# Shaping a minibinder against the prophage integrase IntA

The starting design is a 93-residue helical minibinder that lies across a β-sheet and a neighboring helix of its target, the Pseudomonas prophage integrase IntA.

Target sequence: MPLLEFTARHARTIGKNYTLGDFDGLSLWVTKAGGKLWLFRYYWEGRQQRMSFGAYPDVSLKHARERRDEARELLAENINPCAHRKQARQEAEAEVKWGNFRSALGSTIY

Starting design: MSAKERFEKFYDIVIKAIEERIGKEAVPSLLENAESATLEFIEENGGEVSPDDLLYNFKFNVLGSAYIEGKYEEYEDAIDEIFDDLFELLEKE

Computed backbone of the complex, before any changes:
């Protein structure tokens, strides 16, 4: 049974952590304090891995499912989704640092 | 090594890593509830949780605290990196 938007919206803490399952490795982790975090479970090299797709409602159920589908496409290509996301973040940081360096050179900083 | 002893070891590492990568002022808000929630997880499982389950539970408790503080997006990358380092340490055992 897929997770319903109504269920995600109205989920409340029960005084401890629990999960509400969707399909294909996606679930909503409801924390003791009432936070709602998107959790994706998958296998990589014989071990179960878990990665966060963000927090509900900032990340909608629809968007979390899109992220799950993208991660499953990477898995089908034998690419670790967690490592792929880490690499993409590192490349984005490098481009920002390079852009800042170019701006500094334009102002003749020695 | 017991789950509790392993948690205490990693807890000390996480304190220092949060101080270095985020700031020491974030330690109480990120770790007070995360510590108790992780200890509850260990106790609920009779003190016998796998090292992987321990670290994932701890990580998600810290992310949950970041969310409650309105800092999830600000701290997520640093928290991911801190726990990636812990998983690497675990692999060396």
């Amino acid at each position: 049974m897929p997770l319903l938007e109504f269920t995600a919206r109205h989920a409340r803490t029960i005084g401890k952590n629990y999960t509400l399952g969707d399909f294909d490795g996606l679930s909503l982790w409801v924390t003791k304090a009432g936070g709602k975090l998107w959790l994706f479970r998958y296998y990589w090299e014989g071990r179960q891995q878990r990665m966060s797709f963000g927090a509900y409602p900032d990340v909608s159920l629809k968007h979390a499912r899109e992220r799950r589908d993208e991660a499953r496409e990477l898995l089908a290509e034998n690419i670790n989704p967690c490592a792929h996301r880490k690499q993409a973040r590192q490349e984005a940081e490098a481009e920002v640092k390079w852009g800042n360096f170019r701006s500094a050179l334009g102002s003749t900083i020695y | 090594m017991s789950a509790k002893e392993r948690f205490e070891k990693f807890y000390d590492i996480v304190i220092k890593a949060i101080e270095e990568r985020i700031g020491k002022e974030a330690v109480p808000s990120l770790l007070e509830n995360a510590e108790s929630a992780t200890l509850e997880f260990i106790e609920e499982n009779g003190g016998e949780v796998s090292p992987d389950d321990l670290l994932y539970n701890f990580k998600f408790n810290v992310l949950g605290s970041a969310y409650i503080e309105g800092k999830y997006e600000e701290y997520e990358d640093a928290i991911d990196e801190i726990f990636d380092d812990l998983f690497e340490l675990l692999e060396k055992e």

The binder's helix 3 lays Tyr56 and Phe60 on the target's strands, and Tyr72 joins them from helix 4. Further along helix 4, acidic side chains face the target's Arg85, Lys86 and Arg89. Every structure and every effect on binding described here comes from computation rather than experiment.

## 1. What does Tyr72Ser do in the binder's helix 4?

Predicted affinity decreases sharply. Tyr72 rests against the target's Leu37 and Gly54 and hydrogen-bonds to its Ser52, whereas the serine design cannot be placed reliably. Serine keeps a hydroxyl but probably lacks the reach and surface to replace the ring.

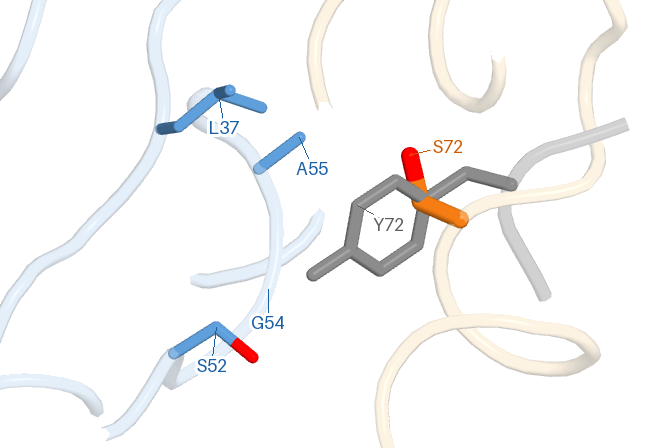
Tyr72Ser, with the old side chain gray, the new one orange, and target Leu37, Ser52 and Gly54 blue. The close-ups each come from a single predicted structure, whose polar contacts are dashed; a bond that most other predictions lack is treated as absent in the text.

## 2. How does Tyr56Phe fare in helix 3?

This design is a poorer predicted binder. Phenylalanine still lies against the target's Gln49 and Arg50, but has no hydroxyl to hydrogen-bond with Gln49. That suggests the polar tip contributes alongside the ring.

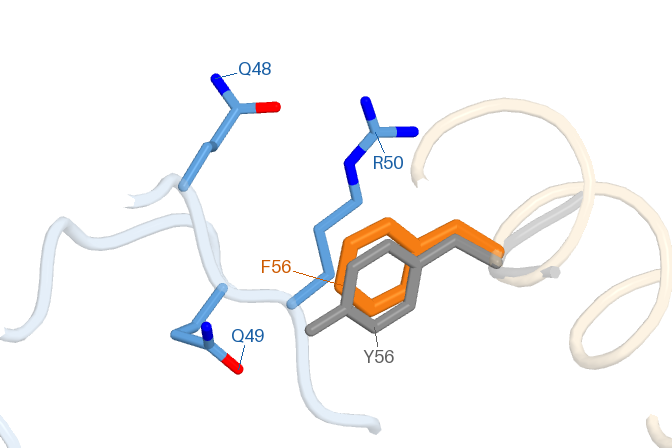
Tyr56Phe beside target Gln48, Gln49 and Arg50.

## 3. What follows from adding a hydroxyl with Phe60Tyr?

The modelled interaction gets weaker. Phe60 sits among the target's Trp29, Leu37, Leu39, Met51 and Ser52. Tyrosine loses the Met51 contact, although binder Tyr56 gains a hydrogen bond to the backbone of target Arg50. This largely nonpolar patch probably offers little compensation for taking a hydroxyl out of water.

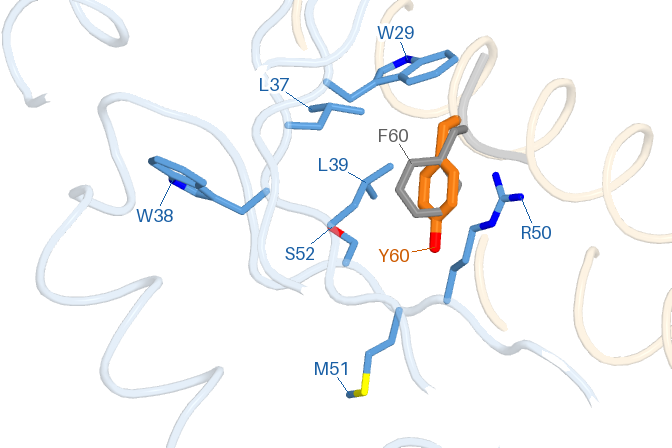
Phe60Tyr among target Trp29, Leu37, Leu39, Met51 and Ser52.

## 4. What comes of shortening an acid in helix 4 with Glu81Asp?

Predicted affinity increases, and the swap enters the working design. Glu81 lies near the target's Glu93, a like charge, whereas aspartate forms salt bridges with target Lys86 and Arg89. Binder Glu76 and Asp80 lose their bridges to Arg89, but exchanging repulsion for attraction seems to outweigh that.

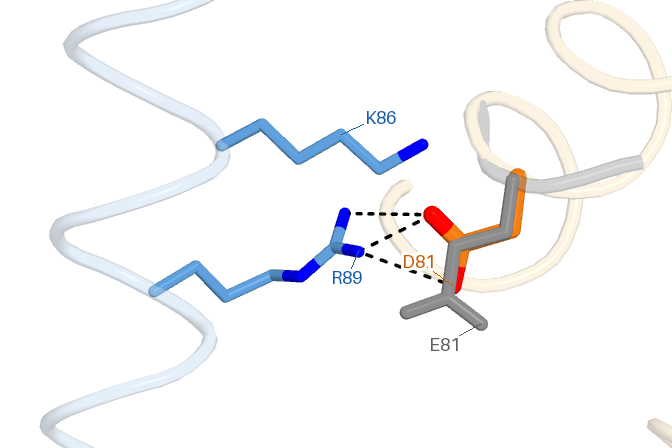
Glu81Asp with target Lys86 and Arg89.

## 5. How does helix 3 respond to Leu63Pro?

The swap is computed to be strongly unfavorable. Leu63 only grazes the target's Leu37 and Ser52, yet with proline no convincing complex emerges. Proline lacks the backbone NH needed for helical hydrogen bonding, so it may distort the helix that presents binder Tyr56 and Phe60.

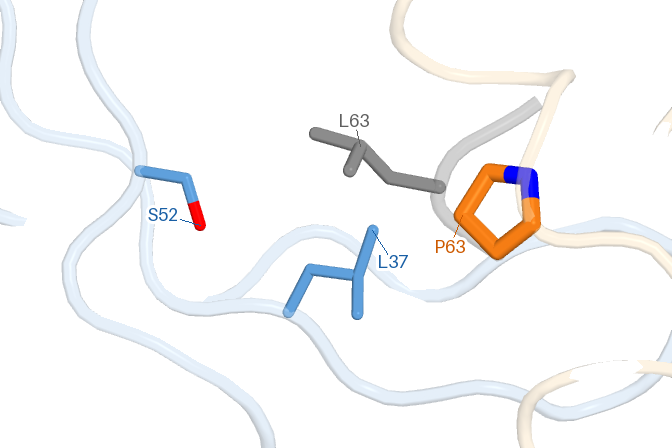
Leu63Pro, overlaid on the earlier design's pose, near target Leu37 and Ser52.

## 6. What happens when Tyr56Trp and Ile68Leu come together in helix 3?

Predicted affinity decreases. In the working design, binder Tyr56 hydrogen-bonds to the backbone of target Arg50; tryptophan stays against target Gln49 and Arg50 but loses that bond. Leucine, like isoleucine, meets target Ala33. The missing bond is a plausible cause, though this design cannot separate the swaps.

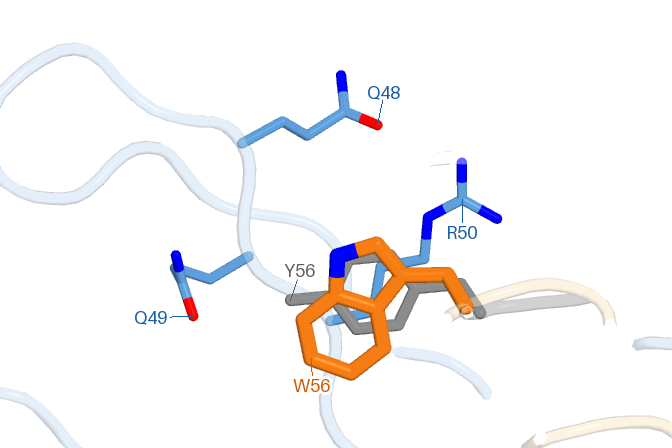
Tyr56Trp next to target Gln48, Gln49 and Arg50.

## 7. What do Gly64Ala in helix 3 and Asp77Pro in helix 4 do together?

The modelled interaction gets stronger, and both are carried forward. Ala64 adds a light touch on target Trp29 to glycine's faint contacts with Thr31 and Leu37. Pro77 stays against target Arg89, giving up aspartate's salt bridge but also its like-charge encounter with target Glu93.

Elsewhere, binder Phe60 shifts contact from target Ser52 to Arg50, binder Tyr72 hydrogen-bonds to the target's Gly54 backbone, and binder Glu76 pairs with target Arg85. The binder's Ile68 eases off target Ala33, and its Asp81 releases Arg89. Alanine's preference for helices or reduced repulsion could explain the gain, but neither swap is tested alone.

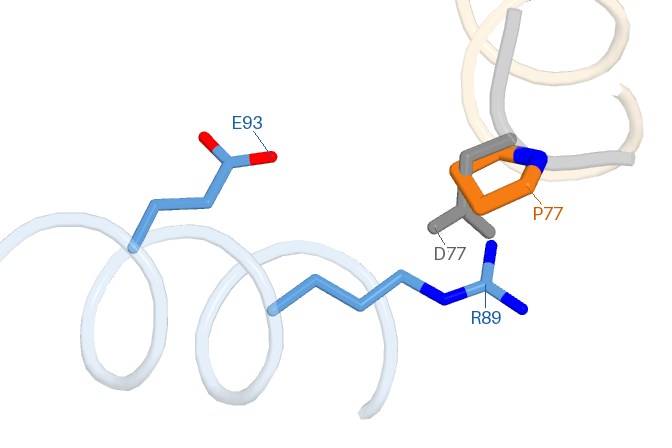
Asp77Pro with target Arg89 and Glu93.

## 8. What is the effect of a positive charge from Tyr56Arg?

The design is a far poorer predicted binder. Tyrosine supplies packing against target Gln49 and Arg50 plus the backbone hydrogen bond; with arginine, the binder's placement becomes uncertain. A flexible cation probably sits badly near the target's own Arg47 and Arg50.

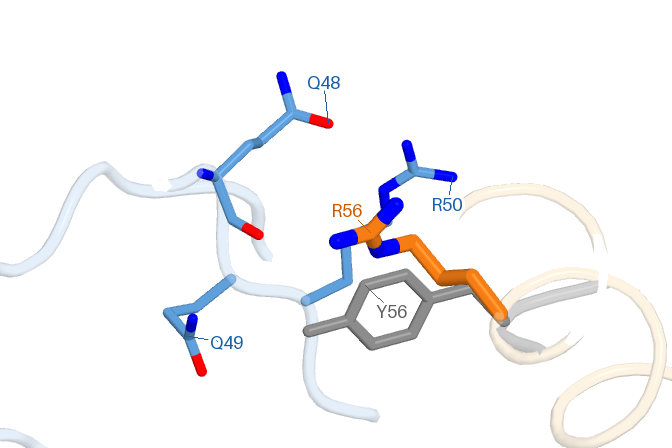
Tyr56Arg, superimposed on the earlier design's pose, beside target Gln49 and Arg50.

## 9. How does the larger side chain of Ile68Tyr fare?

It is computed to be unfavorable. Ile68 now only brushes target Ala33, while tyrosine lies against the target loop at Ala33 and Gly35 and hydrogen-bonds to nearby Thr31. These added contacts look useful and do not explain the decline.

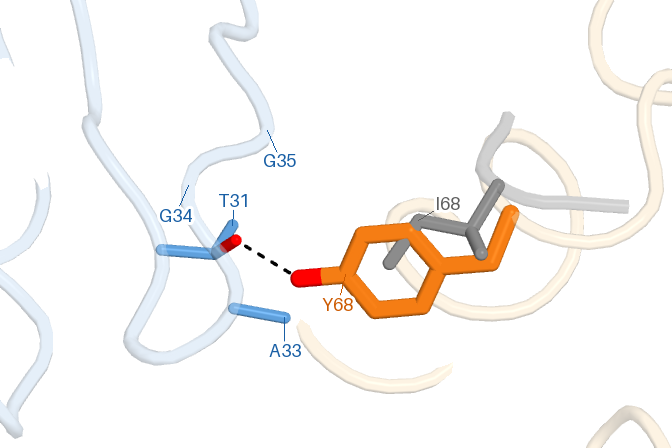
Ile68Tyr by target Thr31, Ala33 and Gly35.

## 10. What does removing a ring from helix 3 with Tyr67Ala do?

Predicted affinity increases, so Ala67 joins the working design. Tyr67 leans on target Ala55, whereas alanine only skims it and Leu37. Binder Ala64 now settles against target Leu37, and binder Ile68 against target Ala33 and Gly35. Removing bulk may let helix 3 seat more closely, even though the binder's Pro77 loosens from target Arg89 and its Asp80 loses a bridge to target Arg85.

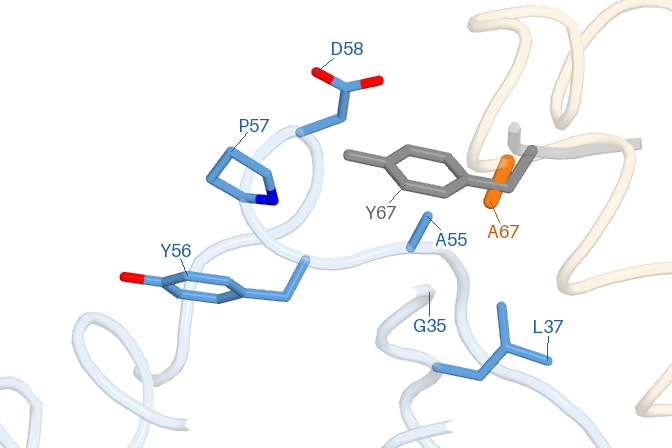
Tyr67Ala near target Gly35, Leu37 and Ala55.

## 11. What results from trimming a side chain with Ile68Val?

Predicted affinity is about the same, and Ile68 stays. Valine keeps the contact with target Ala33 but no longer reaches Gly35, which suggests that the latter contributes little by itself.

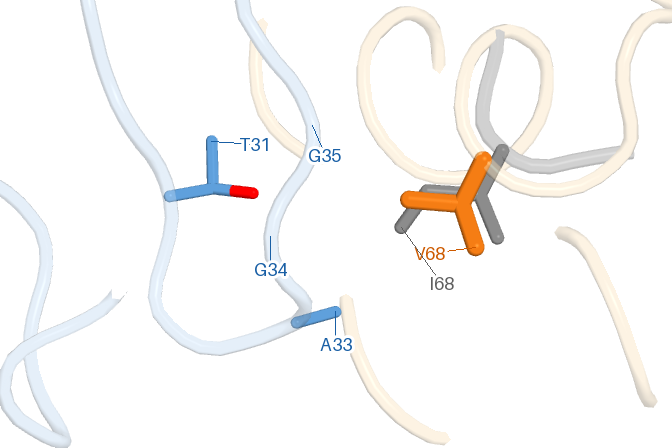
Ile68Val alongside target Ala33 and Gly35.

## 12. How do Ile68Leu in helix 3 and Asp80Glu in helix 4 combine?

The modelled interaction hardly changes, and neither is kept. Leucine preserves the contacts with target Ala33 and Gly35. Glu80 trades a salt bridge with target Arg89 for a glancing contact with Arg85, while binder Glu76 and Asp81 lose bridges to target Arg85 and Lys86, respectively. Those pairings may be dispensable, unless the swaps offset each other.

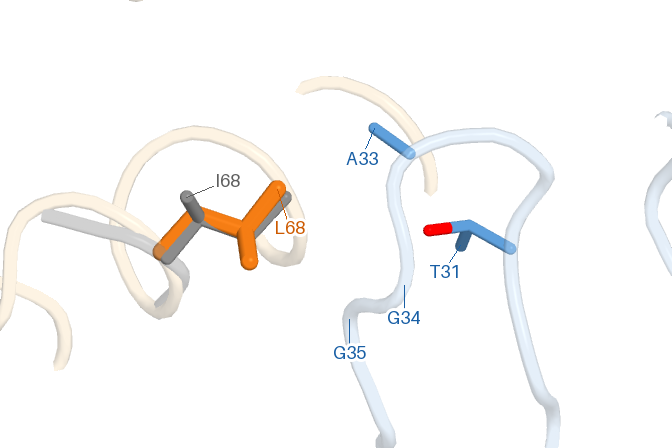
Ile68Leu with target Ala33 and Gly35.

## 13. What happens when Pro77Glu returns an acid to helix 4?

The swap is computed to be roughly neutral, so Pro77 remains. Glutamate lies more fully against target Arg89 but brings negative charge near target Glu93. Binder Asp80 gains a bridge to target Arg85 as binder Asp81 loses its own to target Lys86. These changes plausibly cancel.

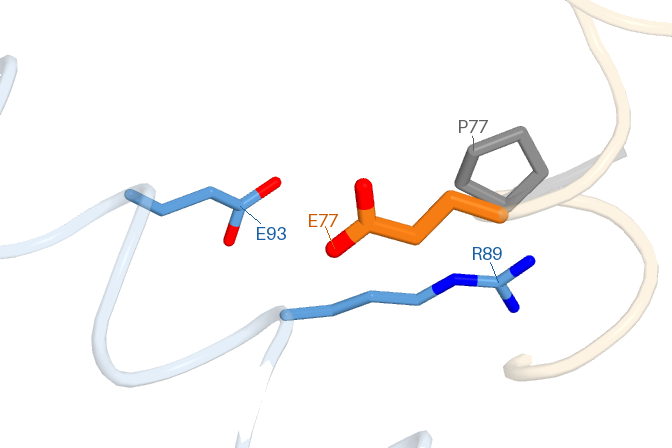
Pro77Glu near target Arg89 and Glu93.

## 14. What does Asn61Ser do in helix 3?

Predicted affinity holds about level, and Asn61 is retained. Asparagine hydrogen-bonds to Asn17 in a target loop, while serine merely brushes target Trp29. The bond seems worth little, perhaps because water can replace it.

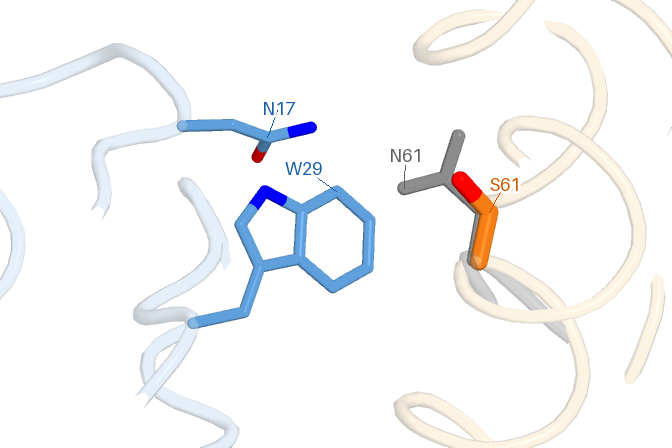
Asn61Ser with target Asn17 and Trp29.

## 15. What follows from removing a charge in helix 4 with Asp84Ser?

The result is a comparable predicted binder, and Asp84 stays. Its salt bridge with target Lys86 gives way to a faint contact. Binder Asp81 also pairs with that lysine, which may cushion the loss.

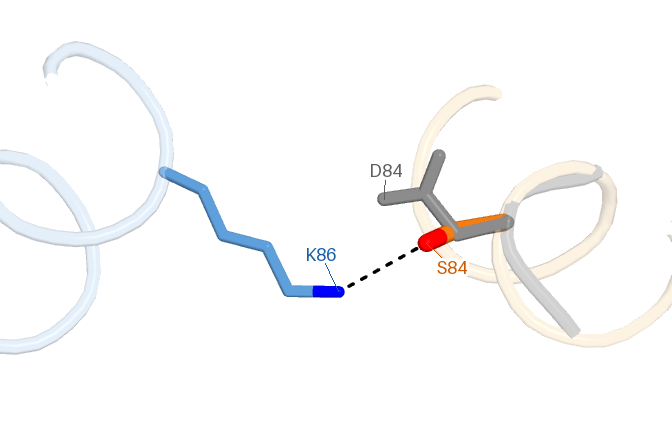
Asp84Ser beside target Lys86.

## 16. How does Tyr56Trp fare alongside Asp84Tyr?

The modelled interaction gets much weaker. Tryptophan again covers target Gln49 and Arg50 without the backbone hydrogen bond. Tyr84 rests on target Lys86 but cannot form aspartate's salt bridge, though binder Asp80 gains one with target Arg85. Both designs containing Trp56 decline, which casts suspicion on it, but Tyr84 may share the blame.

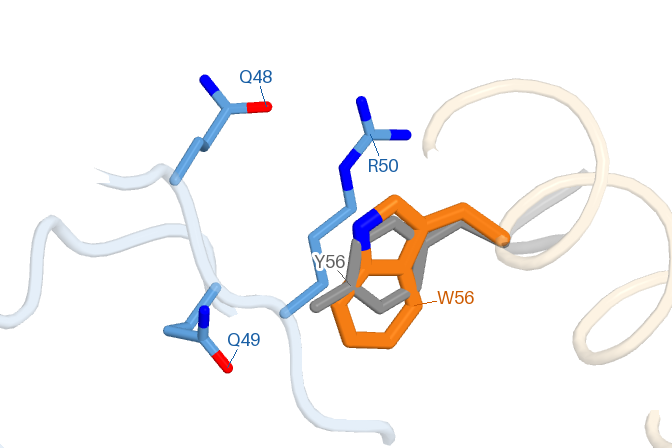
Tyr56Trp by target Gln48, Gln49 and Arg50.

## 17. What comes of Glu76Tyr in helix 4?

Predicted affinity is essentially unchanged, and Glu76 is kept. Glutamate bridges to target Arg85 and Arg89, whereas tyrosine just grazes Arg85. The binder's Phe60, Tyr72 and Pro77 gain packing against target Leu37, Ser52 and Arg89, respectively, while binder Ala64 loosens from Leu37 and binder Asp80 loses its bridge to Arg89. New packing may compensate for the lost charge pairs.

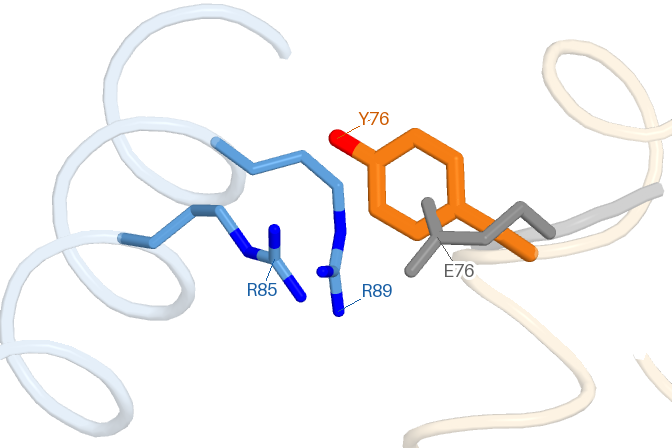
Glu76Tyr with target Arg85 and Arg89.

## What this target wants from a binder

The best design carries Gly64Ala, Tyr67Ala, Asp77Pro and Glu81Asp. It is a far better predicted binder than the start, with a confidently modelled interface.

Final design: MSAKERFEKFYDIVIKAIEERIGKEAVPSLLENAESATLEFIEENGGEVSPDDLLYNFKFNVLASAAIEGKYEEYEPAIDDIFDDLFELLEKE

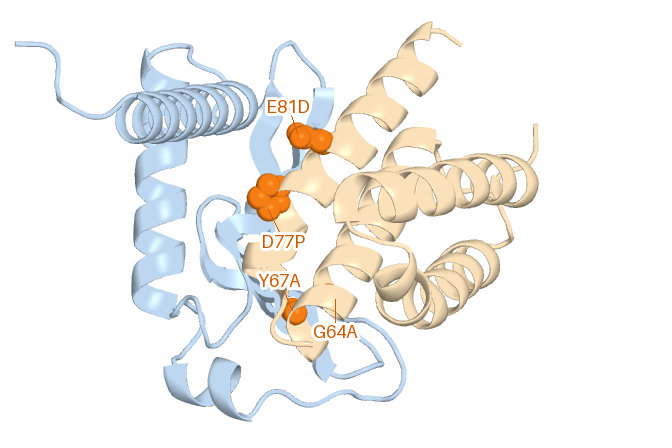
The whole final complex, with the target pale blue, the binder pale orange, and side chains that differ from the start as orange spheres.

The predictions favor aromatic anchors on the target's sheet: tyrosine at binder positions 56 and 72, where it both packs and hydrogen-bonds, and phenylalanine at 60 for the nonpolar patch. Around them, they favor alanine at 67 and a modest aliphatic side chain at 68. Alanine at 64 and proline at 77 are supported as a pair, although glutamate serves about equally at 77.

Opposite the target's Arg85, Lys86 and Arg89, the favored helix 4 is acidic, with aspartate preferred to glutamate at binder position 81, though individual salt bridges from 76, 80 and 84 appear negotiable. The predictions argue against replacing the anchors, even with similar rings, against tyrosine at 68, and against proline within helix 3 at position 63.